# Side-chain replacements in a minibinder for a PqqD family protein

The target is a PqqD family protein.

Target sequence: MGKVVDITDKLKFEENPALVINGKKYEVNADATTMIEVMGELGDAEDDVTPGTISKLCKLIFTDKAQKDLAKLHLKFDDYTVVVQEAISLISGTDGEEESGE

Starting binder: SKELERKAEELKERFKEAGDDIEALREILNELQDLLKKADLDDRSRRILKLIIKEVSNRIRKLERGEDASFIYYAIKFNFFGLIQALRASQ

All structures and effects on binding here are computed predictions, not measurements.

## 1. Positions 47 and 71

Hypothetically, would p.Arg47Ile with p.Phe71Leu make binding worse or better?

Result: Worse, by prediction. In binder helix 4, Phe71 rests against the target's Met35, Val38, Met39, Ile88, Ile91 and Ser92. Leucine loses Val38 and Ile88, perhaps underfilling this hydrophobic patch, while Ile47 only grazes target Glu86. The starting design remains the template, the best so far.

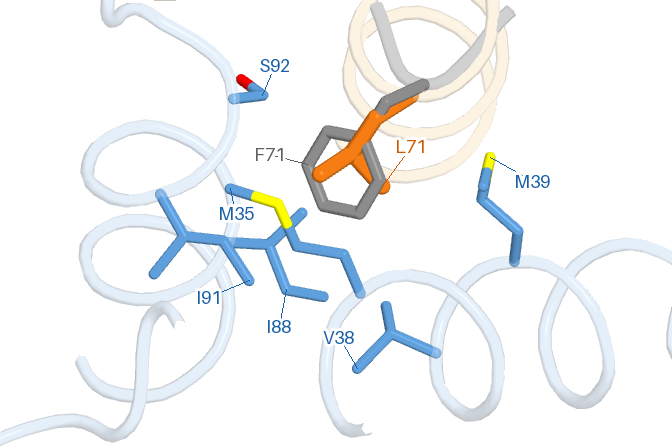
p.Phe71Leu beside target Met35, Val38 and Ile88, with the old side chain gray, the new orange and target residues blue. In every panel, a dashed line is a polar contact in that particular model; some don't hold up in repeat predictions, and the text doesn't count them.

## 2. Positions 35 and 58

Would p.Leu35Met with p.Asn58Arg be preferred over the template?

Result: No; neither is predicted to bind better. Position 35 makes no lasting target contact. In helix 3, Asn58 brushes target Thr94, whereas arginine hydrogen-bonds to the target's Ser92 backbone, without evident benefit. The template stays.

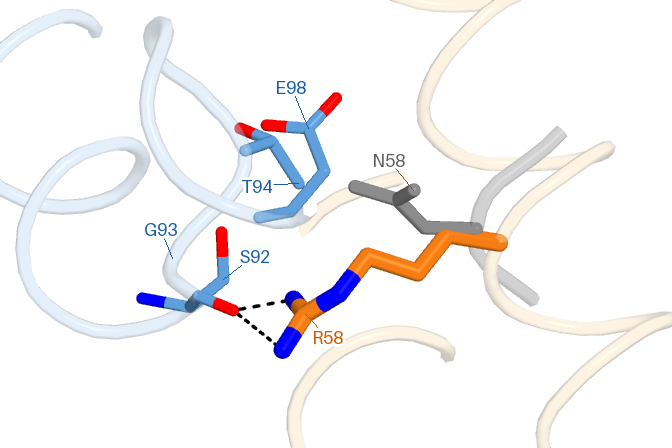
p.Asn58Arg beside target Ser92 and Thr94.

## 3. Position 54

After p.Lys54Asp, how well is the binder expected to bind?

Result: Probably about as well as before. Helix 3 loses its salt bridge from Lys54 to target Asp95, so that pairing seems dispensable. The replacement is not kept.

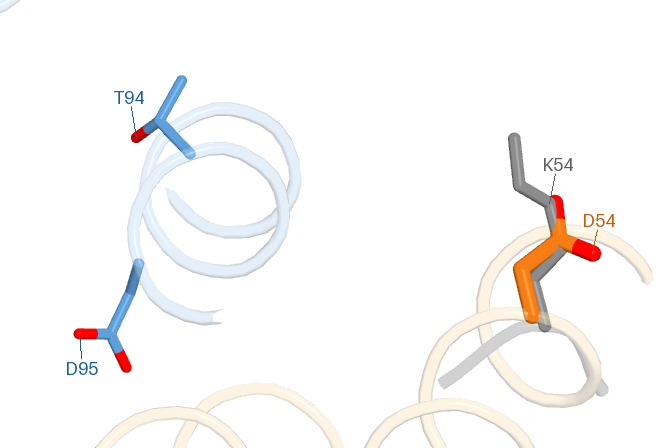
p.Lys54Asp beside target Thr94 and Asp95.

## 4. Positions 48 and 57

Would p.Ile48Thr with p.Ser57Ala weaken or strengthen predicted binding?

Result: Strengthen it, and both enter the template. Ile48 in helix 3 leans on target Gln85, which the smaller, polar threonine hardly reaches. Position 57 has no steady target contact, though alanine generally favors helices. Binder Arg44 switches its salt bridge from target Asp79 to Asp78. These contacts leave the gain unexplained.

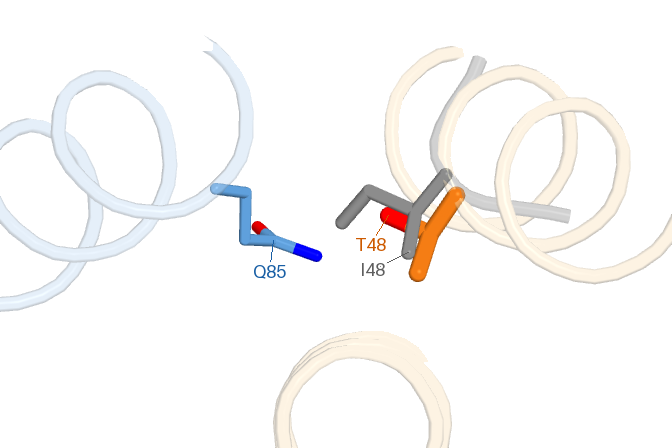
p.Ile48Thr beside target Gln85.

## 5. Positions 44 and 51

Would p.Arg44Phe with p.Leu51Phe be favored over the template?

Result: No, the template is predicted to bind better. Phe44, in helix 3, keeps target Val82 and reaches Gln85 but cannot form arginine's salt bridge to Asp78, a plausible cost. Phe51 adds target Glu86 to leucine's contact with Ser89.

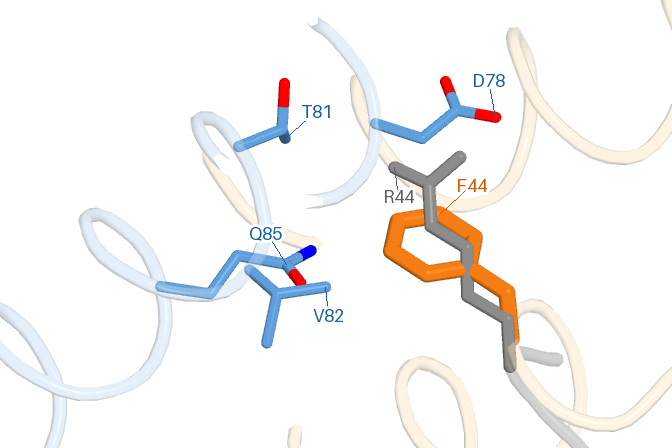
p.Arg44Phe beside target Asp78, Val82 and Gln85.

## 6. Positions 58 and 81

After p.Asn58Gln and p.Phe81Arg, how does modelled binding compare?

Result: It is probably weaker, so both are dropped. Gln58 gains a hydrogen bond to the target's Gly93 backbone. In helix 4, Arg81 leaves target Val49 and Thr81 for Asp47, which loses its salt bridge to binder Lys16. The lost nonpolar packing may matter.

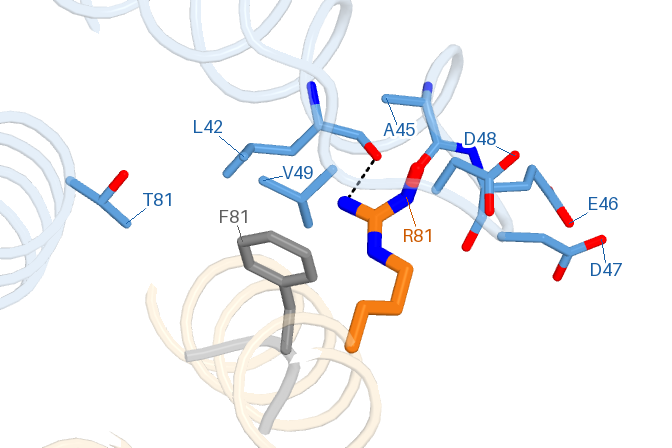
p.Phe81Arg beside target Asp47, Val49 and Thr81.

## 7. Positions 50 and 78

Would p.Lys50Tyr with p.Phe78Met make predicted binding worse or better?

Result: Neither, and the template stays. Phe78, in helix 4, sits among target Leu42, Ile54, Leu57, Val84, Gln85 and Ile88; methionine loses both leucines. Tyr50 may compensate, lying against target Glu98 and Glu99 and hydrogen-bonding to the backbone of Glu98, which lysine only skims.

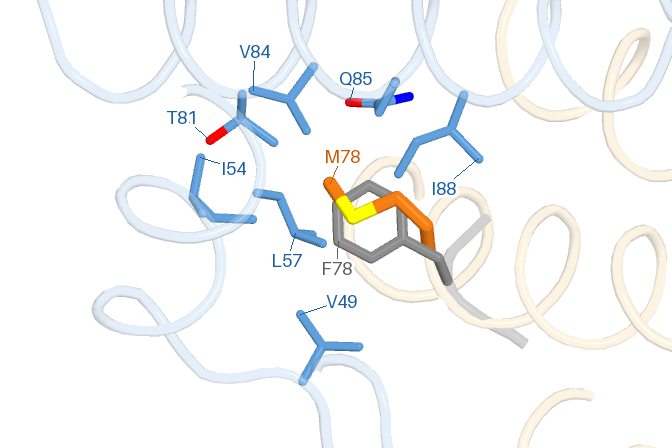
p.Phe78Met beside target Ile54, Leu57 and Ile88.

## 8. Positions 78 and 81

Would p.Phe78Leu with p.Phe81Tyr be preferred for engaging the target?

Result: No; the prediction is about even, and neither is kept. Leu78 gives up target Leu42 and Ile54, while Tyr81 adds Thr50 and Ile54. One hydrophobic neighbor may be covering for the other.

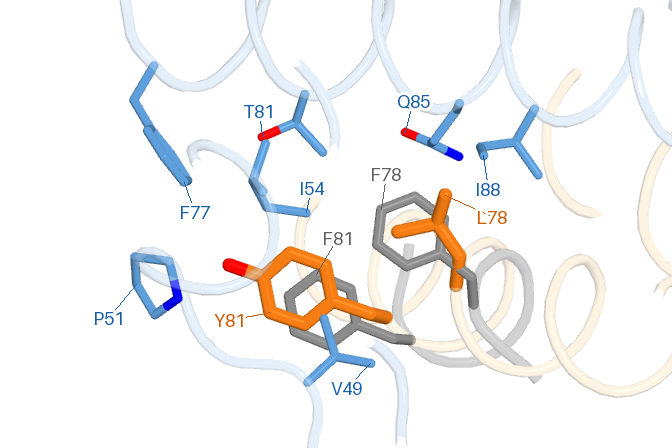
p.Phe78Leu and p.Phe81Tyr beside target Val49, Ile54 and Ile88.

## 9. Positions 44 and 78

After p.Arg44Phe and p.Phe78Met, how well should the binder bind?

Result: Probably less well than the template, by prediction. The salt bridge to target Asp78 disappears again, and Met78 misses target Ile54, Leu57 and Val84. Either loss could contribute.

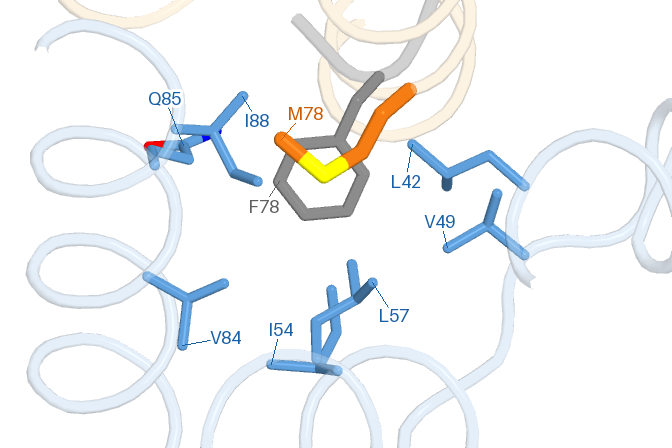
p.Phe78Met beside target Leu42, Ile54, Leu57 and Val84.

## 10. Positions 71 and 78

Hypothetically, would p.Phe71Trp with p.Phe78Ile hurt or help binding?

Result: Hurt, in the prediction, so the template stays. The bulkier Trp71 reaches the same target residues as phenylalanine. The shorter, branched Ile78 loses target Ile54, Val84 and Ile88, suggesting an underfilled pocket, although tryptophan may share the blame.

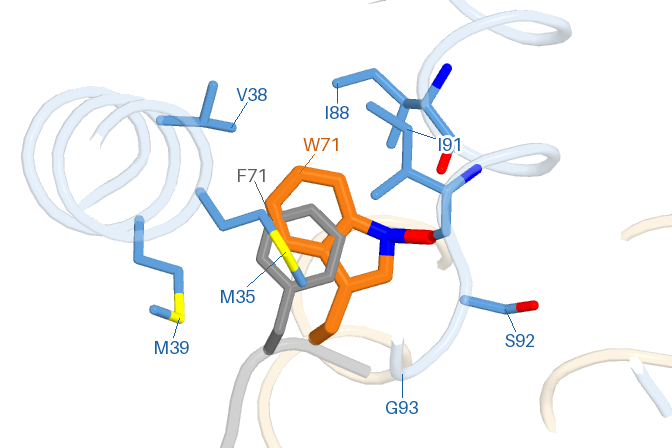
p.Phe71Trp beside target Met35, Met39 and Ile91.

## 11. Position 44

Would p.Arg44Phe alone be preferred over the template?

Result: No, the template is predicted to bind far better. The ring lies against target Thr81 and Val82 but abandons Asp78. With the replacement isolated, we can infer that a positive charge suits this acidic spot better than an aromatic ring.

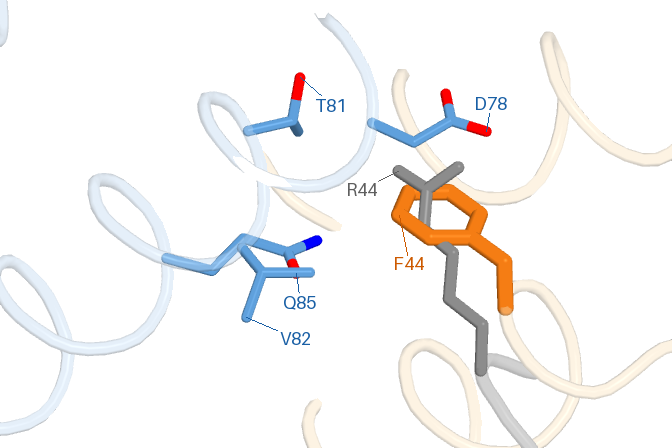
p.Arg44Phe beside target Asp78, Thr81 and Val82.

## 12. Positions 48 and 85

After p.Thr48Ser and p.Gln85Ala, what happens to predicted binding?

Result: Probably little, and the template stays. Ser48 gains a hydrogen bond to target Gln85. The binder's own Gln85, in helix 4, only brushes target Phe77, Asp78 and Thr81, so alanine apparently sacrifices little.

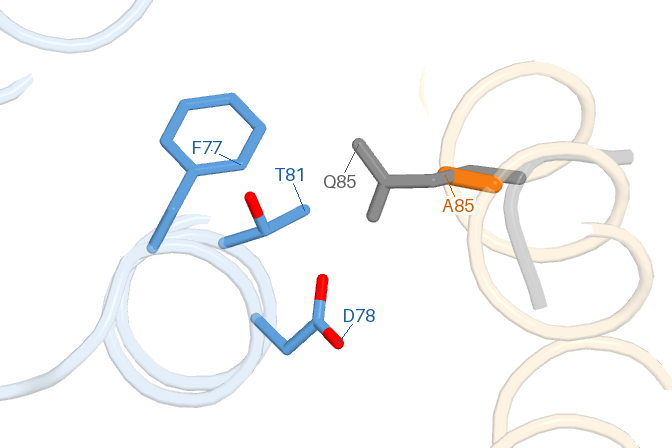
p.Gln85Ala beside target Phe77, Asp78 and Thr81.

## 13. Position 58

Would p.Asn58Arg alone make modelled binding worse or better?

Result: Better, and it joins the template. Where asparagine skims the surface, the long, positive arginine hydrogen-bonds to the target's Ser92 backbone, forms a salt bridge with Asp95 and lies against Glu97. Step 2, with another template and a companion replacement, lacks that bridge, which may explain the difference.

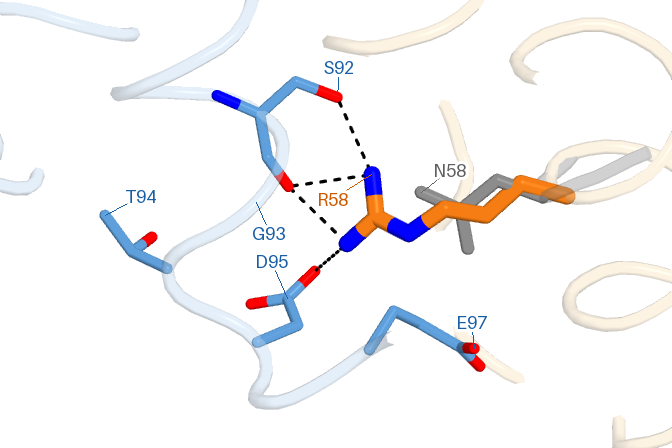
p.Asn58Arg beside target Ser92, Asp95 and Glu97.

## 14. Positions 44 and 51

Would p.Arg44Phe with p.Leu51Phe be favored over this updated template?

Result: No, the template's predicted binding is far stronger. Phe44 keeps only target Val82, forfeiting the Asp78 salt bridge, and Phe51 merely grazes target Glu86. Step 11 suggests that losing the arginine could suffice.

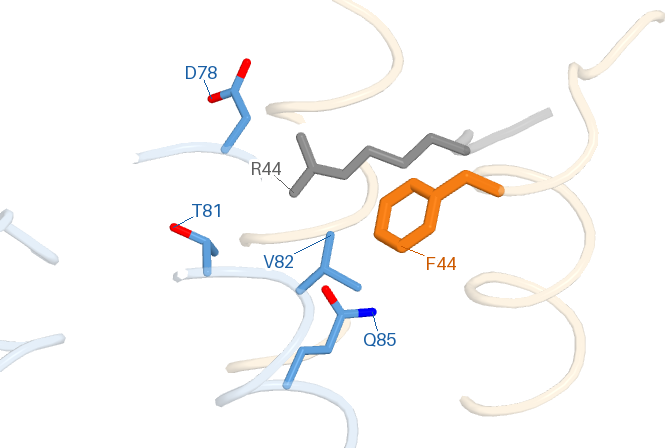
p.Arg44Phe beside target Asp78 and Val82.

## 15. Positions 74 and 85

After p.Tyr74Phe and p.Gln85Tyr, how well is the binder expected to bind?

Result: Probably far less well, so both are dropped. Phe74, in helix 4, lacks the hydroxyl but keeps target Met39 and Leu42. Tyr85 still hydrogen-bonds to target Asp78 but loses Thr81, as do binder Phe78 and Phe81. Its bulk may disturb neighboring packing, though neither replacement is isolated.

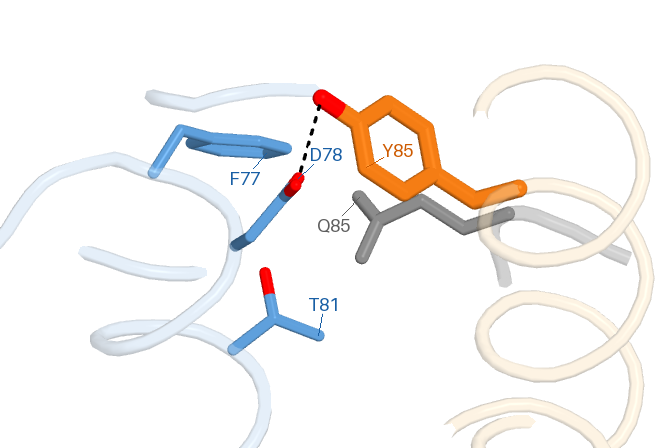
p.Gln85Tyr beside target Phe77, Asp78 and Thr81.

## 16. Positions 65 and 89

Would p.Arg65Phe with p.Ala89Arg weaken or strengthen predicted binding?

Result: Weaken it greatly, and the template stays. In the template, Arg65 of helix 3 pairs with target Glu97, and Ala89 of helix 4 just reaches target Asp78. Phenylalanine cannot form that salt bridge, but the variant cannot be placed reliably on the target, leaving the cause uncertain.

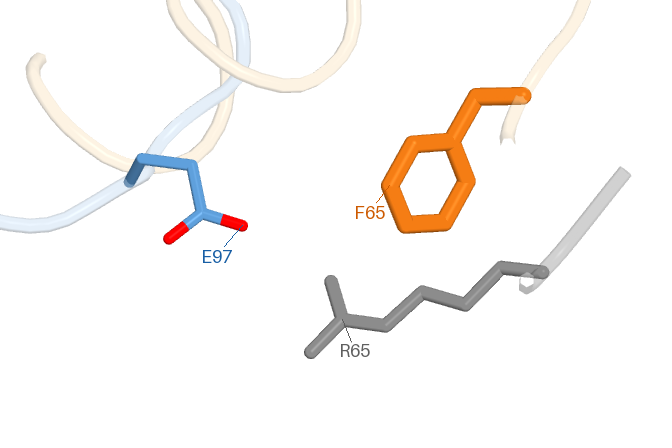
p.Arg65Phe, overlaid on the template's pose, beside target Glu97.

## 17. Positions 81 and 82

Would p.Phe81Thr with p.Gly82Ile be preferred over the template?

Result: Yes, it is predicted to bind better and becomes the template. Binder Thr81 leaves target Phe77 and Thr81 to nestle against the Asp47–Val49 loop, hydrogen-bonding to the Glu46 backbone. Ile82 meets target Val49 and Gln85, where glycine offers no side chain. The pair may divide polar and nonpolar work between them.

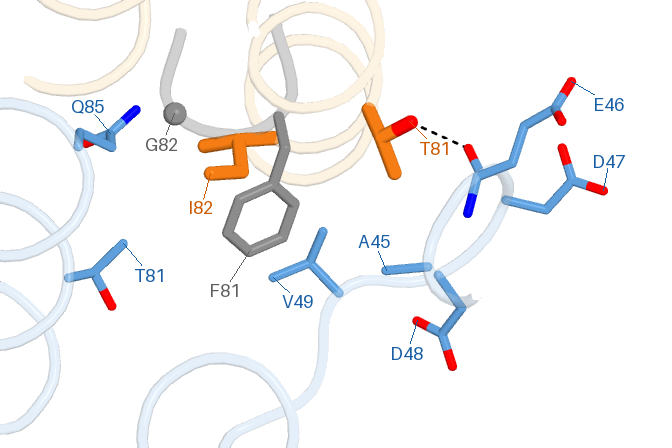
p.Phe81Thr and p.Gly82Ile beside target Glu46, Val49 and Gln85.

## 18. Positions 50 and 81

After p.Lys50Glu and p.Thr81Tyr, how does modelled binding compare?

Result: It is probably far weaker, so the template stays. Glu50 loses lysine's salt bridge to target Glu102 and may be repelled by the acidic tail. Tyr81 keeps the loop contacts, but binder Ile82 loses target Val49. Tyrosine is tolerated in step 8, so any crowding would depend on its neighbors.

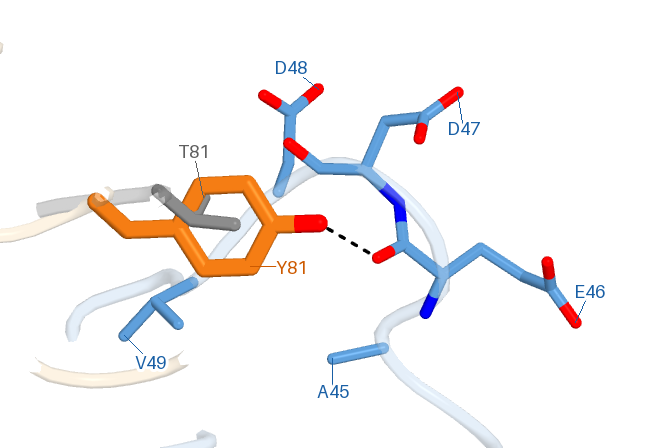
p.Thr81Tyr beside target Glu46, Asp47 and Val49.

## 19. Positions 72 and 77

Would p.Ile72Val with p.Lys77Gln make predicted binding worse or better?

Result: Better, and both are kept. In helix 4, the smaller Val72 still touches target Ser92, while neutral Gln77 rests against target Glu46 without lysine's salt bridge. Binder Arg58 gains hydrogen bonds to target Ser92 and the Ser89 backbone. A subtle reseating may help, but the direct contacts do not explain the gain.

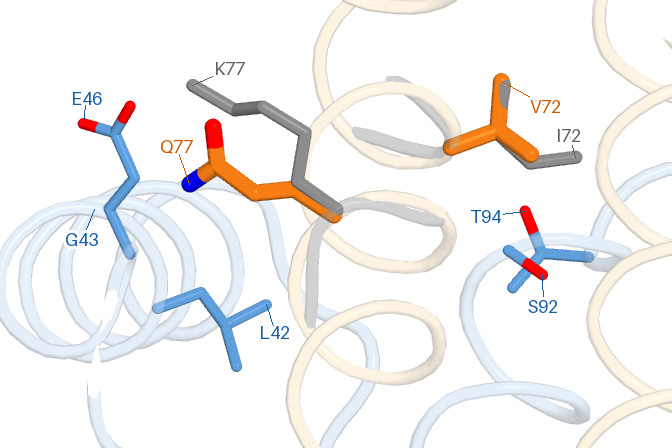
p.Lys77Gln and p.Ile72Val beside target Glu46 and Ser92.

## What this target wants

The best design carries the replacements from steps 4, 13, 17 and 19, and is predicted to bind far better than the start, with a confidently modelled interface.

Final binder: SKELERKAEELKERFKEAGDDIEALREILNELQDLLKKADLDDRSRRTLKLIIKEVARRIRKLERGEDASFVYYAIQFNFTILIQALRASQ

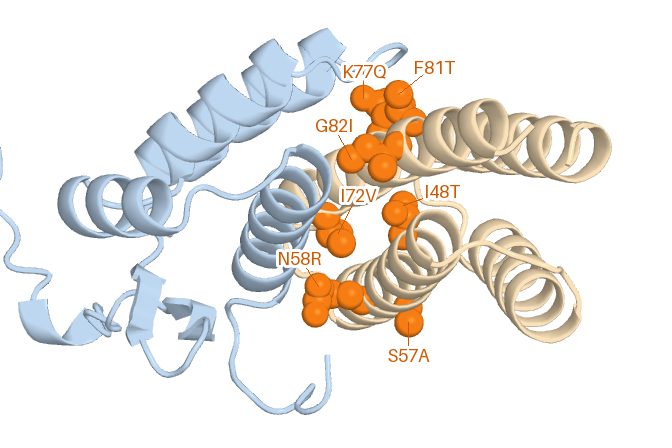
The final complex, with the target pale blue, the binder pale orange and side chains differing from the start as orange spheres.

The predictions favor a hydrophobic center on binder helix 4: Phe71 against the target's Met35 patch, Tyr74 against Met39 and Leu42, and Phe78 among Leu42, Ile54, Leu57 and Ile88. Methionine or leucine at 78 breaks even only alongside a replacement that adds contacts. At the target's Glu46–Val49 loop, small, polar Thr81 and nonpolar Ile82 are favored together.

Around this center, the predictions favor Arg44 near target Asp78, Arg58 near Ser92, and polar Thr48 and Asn79 facing Gln85. Not every salt bridge seems necessary, since those from binder Lys54 and Lys77 can go. The clearest thing to avoid is phenylalanine at 44. On evidence from paired replacements only, the predictions also discourage changing Phe71, or introducing Glu50, Phe65, Ile78, Arg81, Tyr85 or Arg89 into the binder.